# A nanobody against an eL8/eL30/eS12/Gadd45 domain

The surface covered by this nanobody is a strand flanked by helices, offering exposed backbone, nonpolar side chains and scattered charges. It belongs to a ribosomal protein eL8/eL30/eS12/Gadd45 domain-containing protein from Lactobacillales. Every structure and binding effect described here is computed, not measured.

Target: MSKYVKYLQLMGLAQRAGKLLSGTEGVMKALRSGQVRLVIAAEDLSESARRNLEAKCQQANVAFMQLATSEEISQALGKKRSVLALTDQGFAKSFLKSKGHTTMQ

Starting nanobody: QVQLVESGGGLVQAGGSLRLSCAASGSTVIPDIMGWYRQAPGKQREVVATSRLGRPPNYADSVKGRFTISRDNDKNTVDLQMNNLKPEDTADYYCRAIEQIDENVKVFYWGQGTQVTVSS

Structure prediction before any mutation:
Amino acid sequence: MSKYVKYLQLMGLAQRAGKLLSGTEGVMKALRSGQVRLVIAAEDLSESARRNLEAKCQQANVAFMQLATSEEISQALGKKRSVLALTDQGFAKSFLKSKGHTTMQ
Amino acid sequence: QVQLVESGGGLVQAGGSLRLSCAASGSTVIPDIMGWYRQAPGKQREVVATSRLGRPPNYADSVKGRFTISRDNDKNTVDLQMNNLKPEDTADYYCRAIEQIDENVKVFYWGQGTQVTVSS
Repeated sequence: MSKYVKYLQLMGLAQRAGKLLSGTEGVMKALRSGQVRLVIAAEDLSESARRNLEAKCQQANVAFMQLATSEEISQALGKKRSVLALTDQGFAKSFLKSKGHTTMQ
Repeated sequence: QVQLVESGGGLVQAGGSLRLSCAASGSTVIPDIMGWYRQAPGKQREVVATSRLGRPPNYADSVKGRFTISRDNDKNTVDLQMNNLKPEDTADYYCRAIEQIDENVKVFYWGQGTQVTVSS
């Protein structure tokens, strides 16, 4: 059982709601246009790719979050992806929830 | 949402000192790592110093012995004491924080930067 189940389910929900962009090029474009509320990247992204993405998030004043493997994210989204962006504040807040809540599923 | 605000930048003569400060607000979680980065005109951003909870600080070779990083976990601040400043230390200085919000879940935050100019 993935320890990221809560987050992966939120990814699927956000995608179905039309509030998630995925793929490096699409995310970079959305960052430049001010559409992004949160960027999420796989924990197994290469160090150089992570540094580049994090730098773009810094330039856009957007938080950058790391969780799960590329494979887990790809299964949740139904296509090969290691990078995604939330365009909705509500979904972004749900991902950033404090550690005070424990989910044991 | 965590917000990082840097202060303390300015113009200083070579050999002088400055103290940079970075305050993290909007979180009740003490960040795992806080640090300072810099970017000079026409150059890539580089790490200057980092402070991880429970660990000795790490420094770039170019600043060892001259710069000291310190944290106040009660105030969620990280400071950079910069002594014996050189013209090559001229750069925008950025604060960065890494928050661990869940097991193996990290969030990275950056400040807007503060300019340091060291005149010869």

Numbering is sequential along each chain. The binder's CDR3 runs along the target's Ala63 to Leu67, reaching helices that carry Tyr7, Glu54 and Leu96. Each candidate makes replacements in the parent, the best design so far, and is compared with it.

## The CDR3 tip and the central strand

The D102Y, N104K candidate is predicted to be a worse binder than the parent. At the CDR3 tip, Tyr102 gives up aspartate's hydrogen bond to the target's Tyr7, and Lys104 trades the target's Tyr4 for a salt bridge with Glu43. The binder's Ile101 and Val105 also lose the target's Leu96 and Met65, respectively. The new polar contacts apparently do not repay the lost packing.

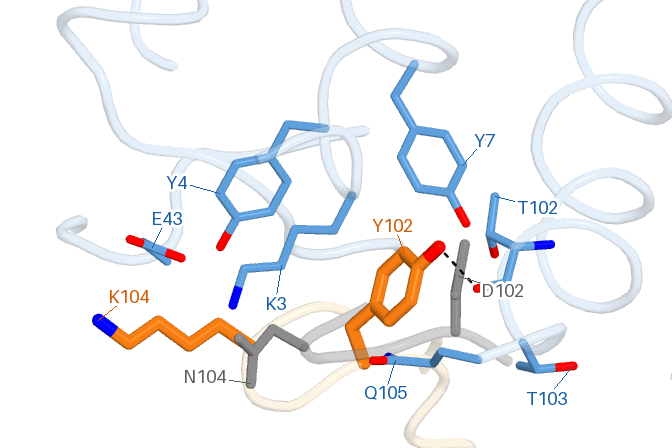
D102Y and N104K near target Lys3, Tyr4, Tyr7 and Glu43, with old side chains gray, new ones orange and target residues blue. In every panel, a dashed line is a polar contact in that particular model; the description keeps to bonds found in a majority of the models.

After V105D and Y109R, the binder is expected to lose much affinity, and no reliable complex emerges. The parent's Val105 nestles among the target's Tyr4, Tyr7, Met65 and Leu67, while Tyr109 covers the target's Ala63. Both replacements bring charge to nonpolar contacts, plausibly at a high cost in desolvation.

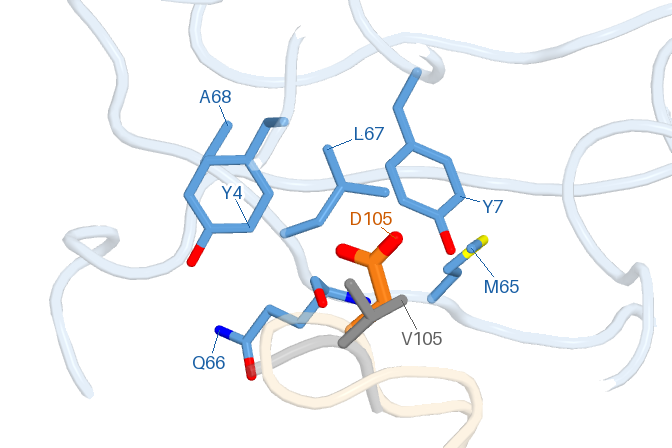
V105D laid onto the parent's pose, with target Tyr4, Tyr7, Met65 and Leu67.

With V105L and F108V, the modelled hold is far weaker, and the binder's placement is uncertain. Leucine enlarges the side chain beside the target's Met65 and Leu67, while valine shrinks the one against its Glu54 and Phe64. Both remain hydrophobic, so shape may matter, but no new contacts can be read to test this.

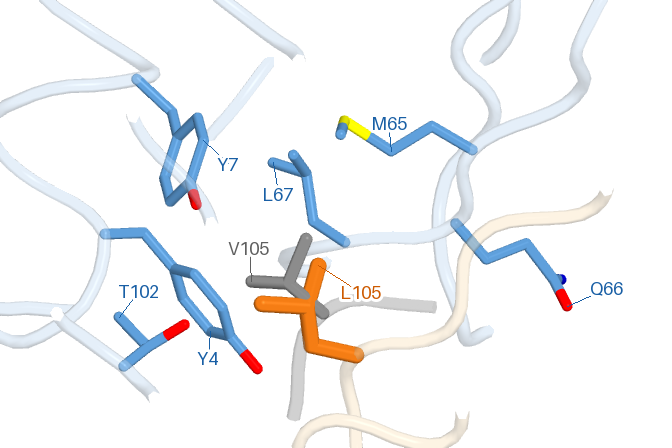
V105L with target Tyr4, Tyr7, Met65 and Leu67.

The E99L, F108I candidate looks like a better binder in the prediction and becomes the parent. Binder position 99 has no lasting target contact before or after. Ile108 preserves phenylalanine's packing against the target's Glu54 and Phe64, and its backbone hydrogen bond to Phe64. Beta-branched residues favor an extended backbone, which may help, though the contacts do not explain the gain.

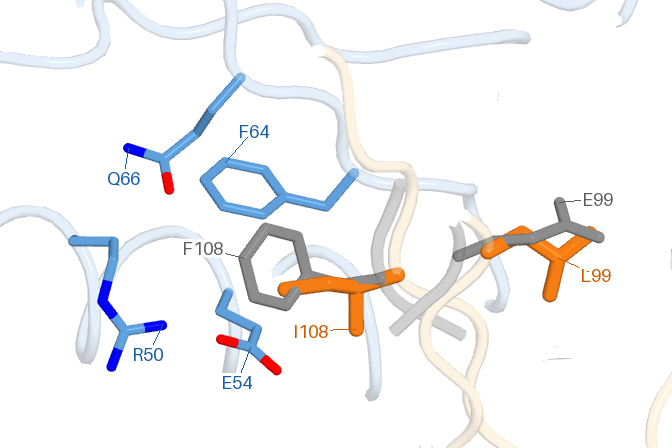
F108I and E99L, with target Arg50, Glu54, Phe64 and Gln66.

## The polar contacts and the CDR3 turn

After R96P and D102G, predicted affinity falls. At the CDR3 base, proline removes arginine's salt bridge with the target's Glu54, along with its proximity to the like-charged Arg50. Gly102 abandons the target's Tyr7 and only grazes Lys99. The binder's Lys106 also loses its backbone bond to the target's Gln66, suggesting a disturbance along the strand.

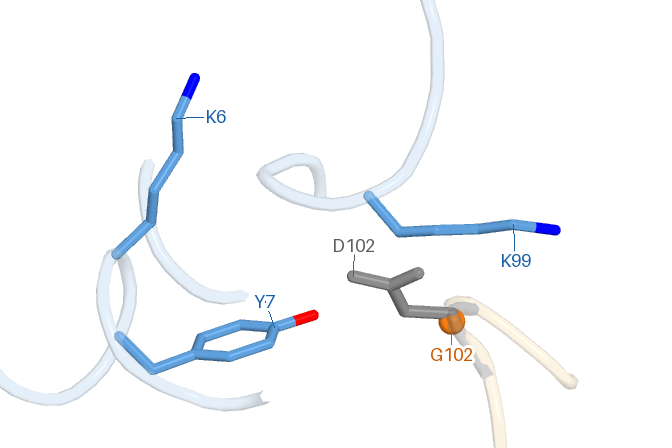
D102G with target Lys6, Tyr7 and Lys99.

With N104G and I108V, the binder is predicted to hold more firmly, and both replacements are carried forward. Asn104 only brushes the target, whereas Gly104 makes a backbone hydrogen bond to its Tyr4, and the binder's Glu103 now meets the target's Lys3. Val108 keeps isoleucine's contacts. Glycine may ease the turn, but the two effects cannot be separated.

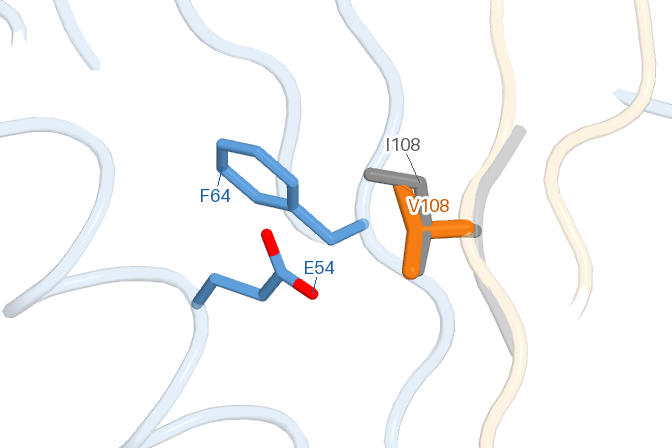
I108V with target Glu54 and Phe64.

The I101M, G104Y candidate looks, by computation, like a worse binder. Met101 retains the target's Leu96 and adds Ser98, while Tyr104 replaces the backbone bond to the target's Tyr4 with packing against Lys3 and Tyr4. Farther along, binder Lys106 loses its bond to target Gln66, and binder Val108 leaves target Glu54. The added bulk may shift the loop.

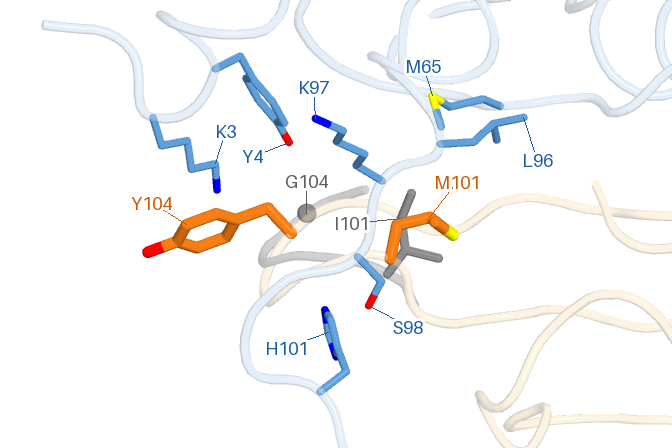
I101M and G104Y with target Lys3, Tyr4, Leu96 and Ser98.

After G104W and Y109E, a large loss of affinity is predicted, with no dependable binding geometry. Tryptophan puts a bulky ring where glycine approaches the target's Tyr4, and glutamate puts a charge where tyrosine covers its Ala63. Either could be responsible.

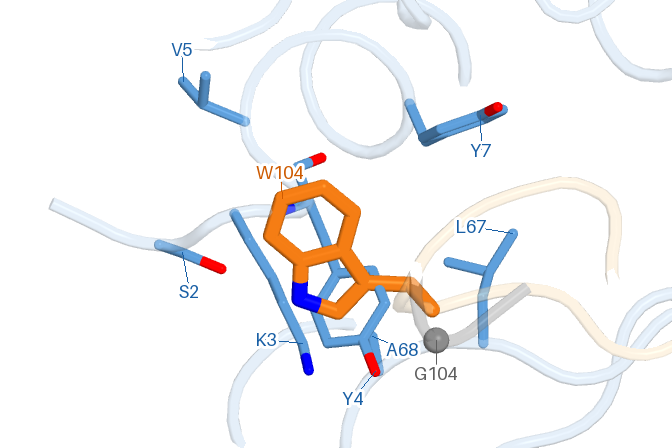
G104W laid onto the parent's pose, with target Lys3, Tyr4 and Tyr7.

## The nonpolar patch around Met65

With D102E and V107P, the modelled hold weakens. Glu102 keeps the hydrogen bond to the target's Tyr7 and reaches Lys99, while Pro107 still touches its Met65 and Leu96. However, the binder's Gly104 and Val105 both lose the target's Tyr4. Proline's constrained backbone or glutamate's extra length may displace the turn.

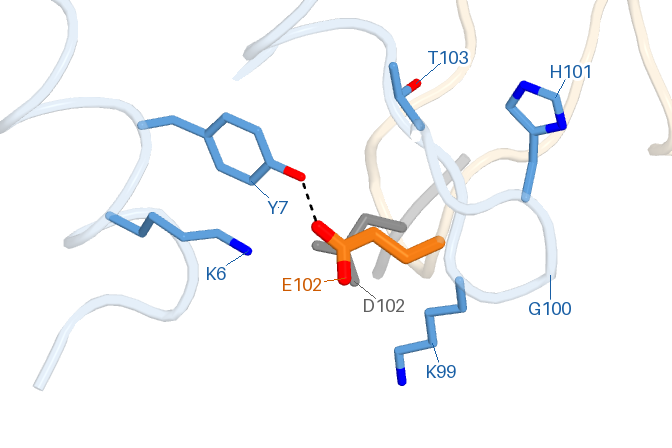
D102E with target Lys6, Tyr7 and Lys99.

The V105Y, K106N candidate is predicted to be a far worse binder and has no trustworthy placement. The parent's Lys106 bonds to the target's Gln66 through its backbone, which asparagine could in principle also do. Suspicion therefore leans toward tyrosine, perhaps too large for valine's place against the target's Met65 and Leu67.

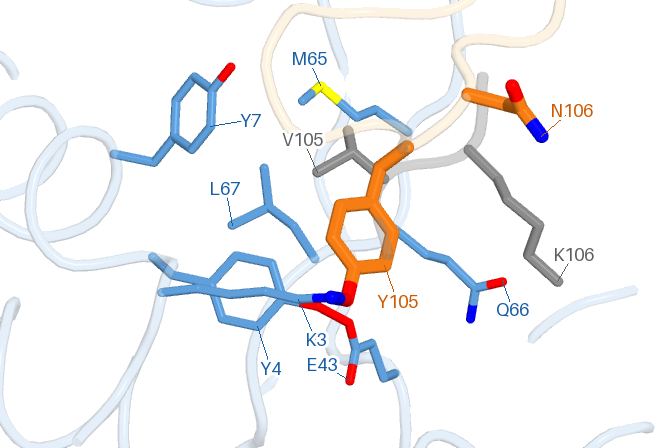
V105Y and K106N with target Tyr4, Tyr7, Met65, Gln66 and Leu67.

After G104L and V108I, the binder is expected to roughly match the parent, which stays in place. Leu104 exchanges the backbone bond to the target's Tyr4 for packing against Lys3 and Tyr4, and Ile108 keeps valine's contacts. Binder framework residue Tyr94 gains target Gln58, while hydrogen bonds to the target's Gln66 and Asn61 disappear. Gains and losses seem to balance, so glycine is not indispensable.

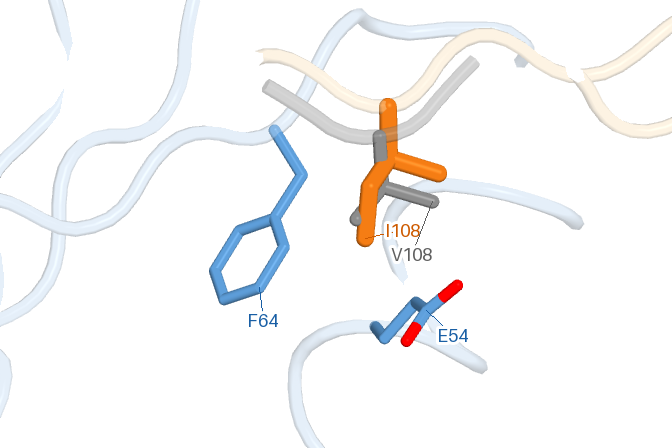
V108I with target Glu54 and Phe64.

With D102E and V107Y, the predicted hold is far weaker, and the complex cannot be modelled with confidence. The parent's Val107 rests against the target's Met65 and Leu96. Since Glu102 has already appeared in a defined complex, crowding by tyrosine is the likelier cause.

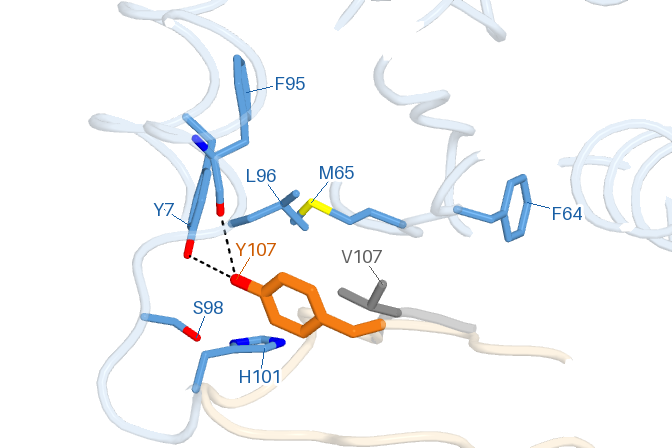
V107Y with target Tyr7, Met65, Phe95 and Leu96.

The R96W, V105L candidate looks like a worse binder in the model. Trp96 forfeits the salt bridge to the target's Glu54 and finds no steady partner, while binder Tyr37 takes over from Arg45 in bonding to target Gln58. Leu105 keeps valine's contacts, so leucine can fit here, and simple exclusion does not explain its earlier result. The missing salt bridge may contribute to this loss.

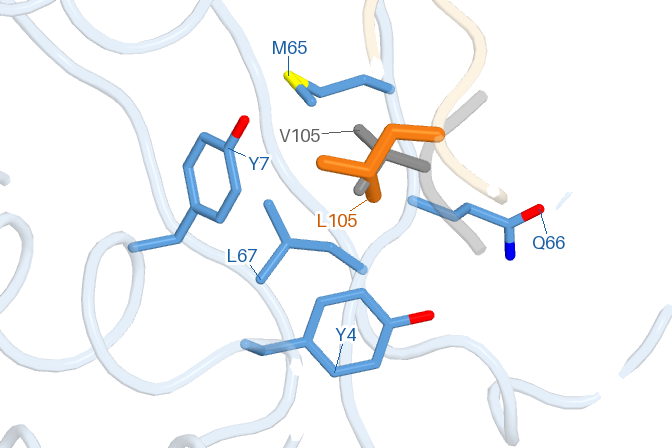
V105L with target Tyr4, Tyr7, Met65 and Leu67.

## The margins of the interface

After K106T and Y109W, computed affinity declines. Thr106 maintains the backbone bond to the target's Gln66, and Trp109 covers its Ala63 as tyrosine does. The contacts leave the decline unexplained.

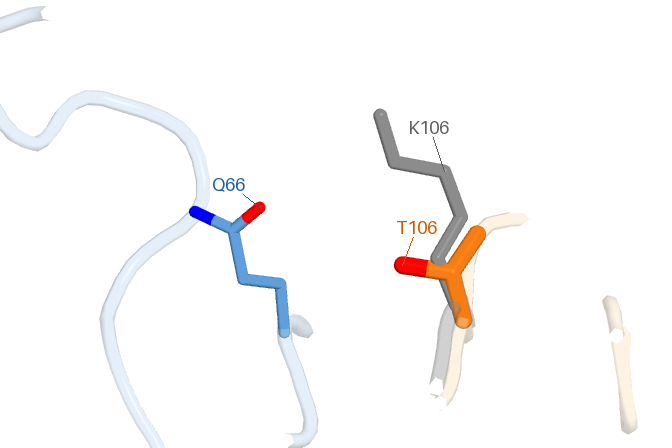
K106T with target Gln66.

With I101M and E103I, the binder is predicted to hold less firmly. Met101 stays against the target's Leu96, and Ile103 extends glutamate's contact with the target's Lys3 to Tyr4 and Tyr7. Meanwhile, binder Asp102 loses its packing against Tyr7, and binder Gly104 its bond to Tyr4. Isoleucine may gain surface at its neighbors' expense, while removing a charge complementary to lysine.

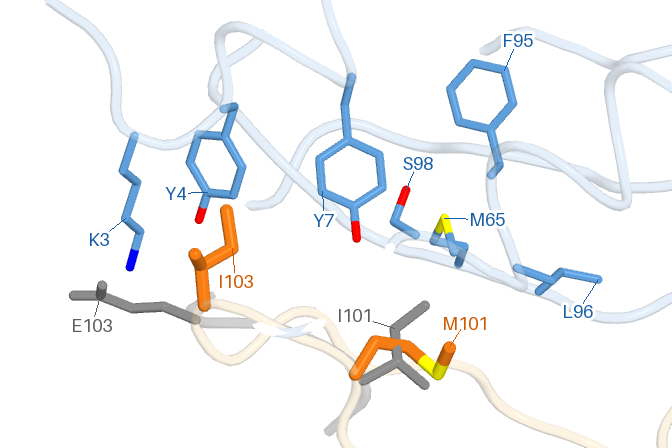
I101M and E103I with target Lys3, Tyr4, Tyr7 and Leu96.

The I101L, D102E candidate looks neither better nor worse in the prediction, and the parent is retained. Leu101 preserves the nonpolar contact with the target's Leu96. Glu102 only skims the target's Tyr7, and binder Gln112 loses its bond to target Asn61. The parity suggests that the hydrogen bond to Tyr7 is not essential.

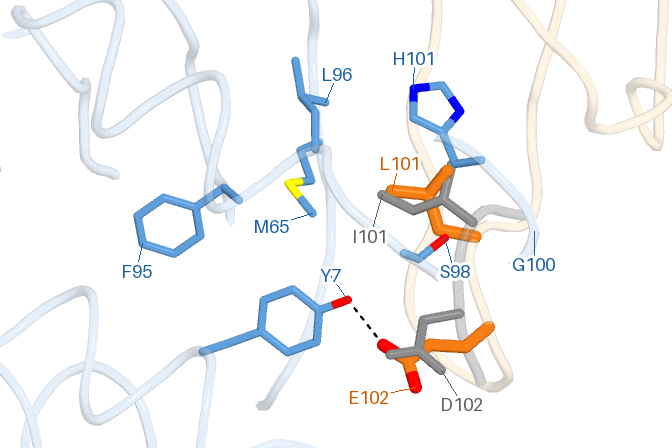
I101L and D102E with target Tyr7, Met65, Phe95 and Leu96.

After K106I and V108F, predicted affinity drops. Ile106 keeps the backbone bond to the target's Gln66, and Phe108 adds contact with that residue while retaining Glu54 and Phe64. The contacts give no clear cause, although the result agrees with the earlier gain when phenylalanine gave way to a smaller residue.

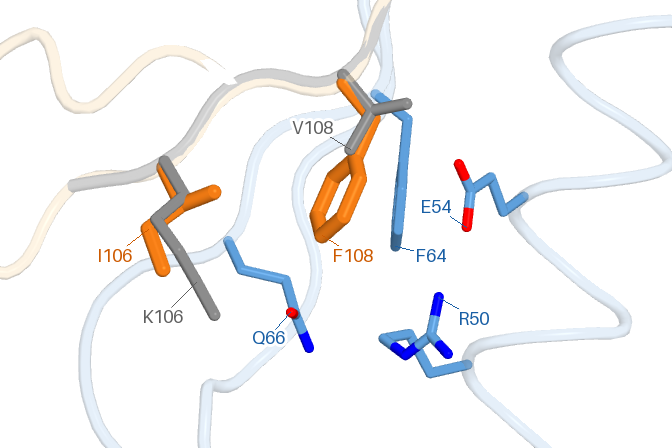
V108F and K106I with target Arg50, Glu54, Phe64 and Gln66.

## What the surface asks of a binder

The best design is the N104G, I108V candidate, which differs from the start by E99L, N104G and F108V. It is predicted to bind far better than the starting nanobody, with a confidently modelled interface.

Final nanobody: QVQLVESGGGLVQAGGSLRLSCAASGSTVIPDIMGWYRQAPGKQREVVATSRLGRPPNYADSVKGRFTISRDNDKNTVDLQMNNLKPEDTADYYCRAILQIDEGVKVVYWGQGTQVTVSS

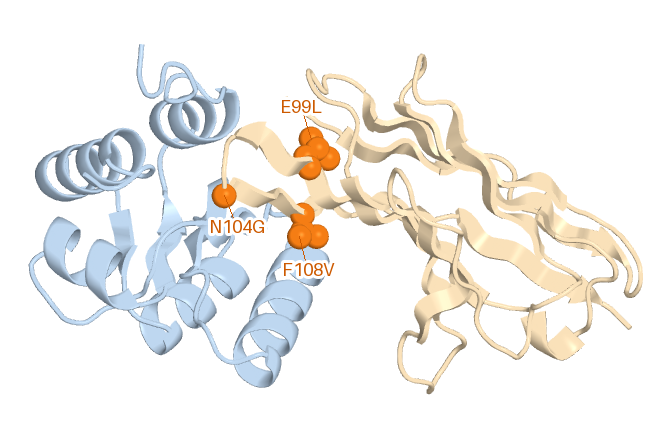
The final complex, target pale blue and binder pale orange, with side chains that differ from the start as orange spheres.

The predictions favor an extended CDR3 whose positions 106 and 108 bond, backbone to backbone, with the target's Gln66 and Phe64. Compact aliphatic side chains suit this stretch of the binder: valine at 105 and 107 around the target's Met65, valine or isoleucine at 108, and isoleucine or leucine at 101 against the target's Leu96. The binder's turn fares best with glycine at 104 and acidic residues at 102 and 103, though leucine at 104 appears tolerable.

The predictions also favor keeping binder Arg96 and Trp110 against target Glu54, Arg45 against target Gln58, Tyr109 over target Ala63, and lysine at 106. They disfavor aromatic bulk at binder positions 104, 105, 107 and 108, charge at 105 or 109, and proline at 96 or 107. Because every candidate pairs two replacements, these preferences for single positions remain inferences.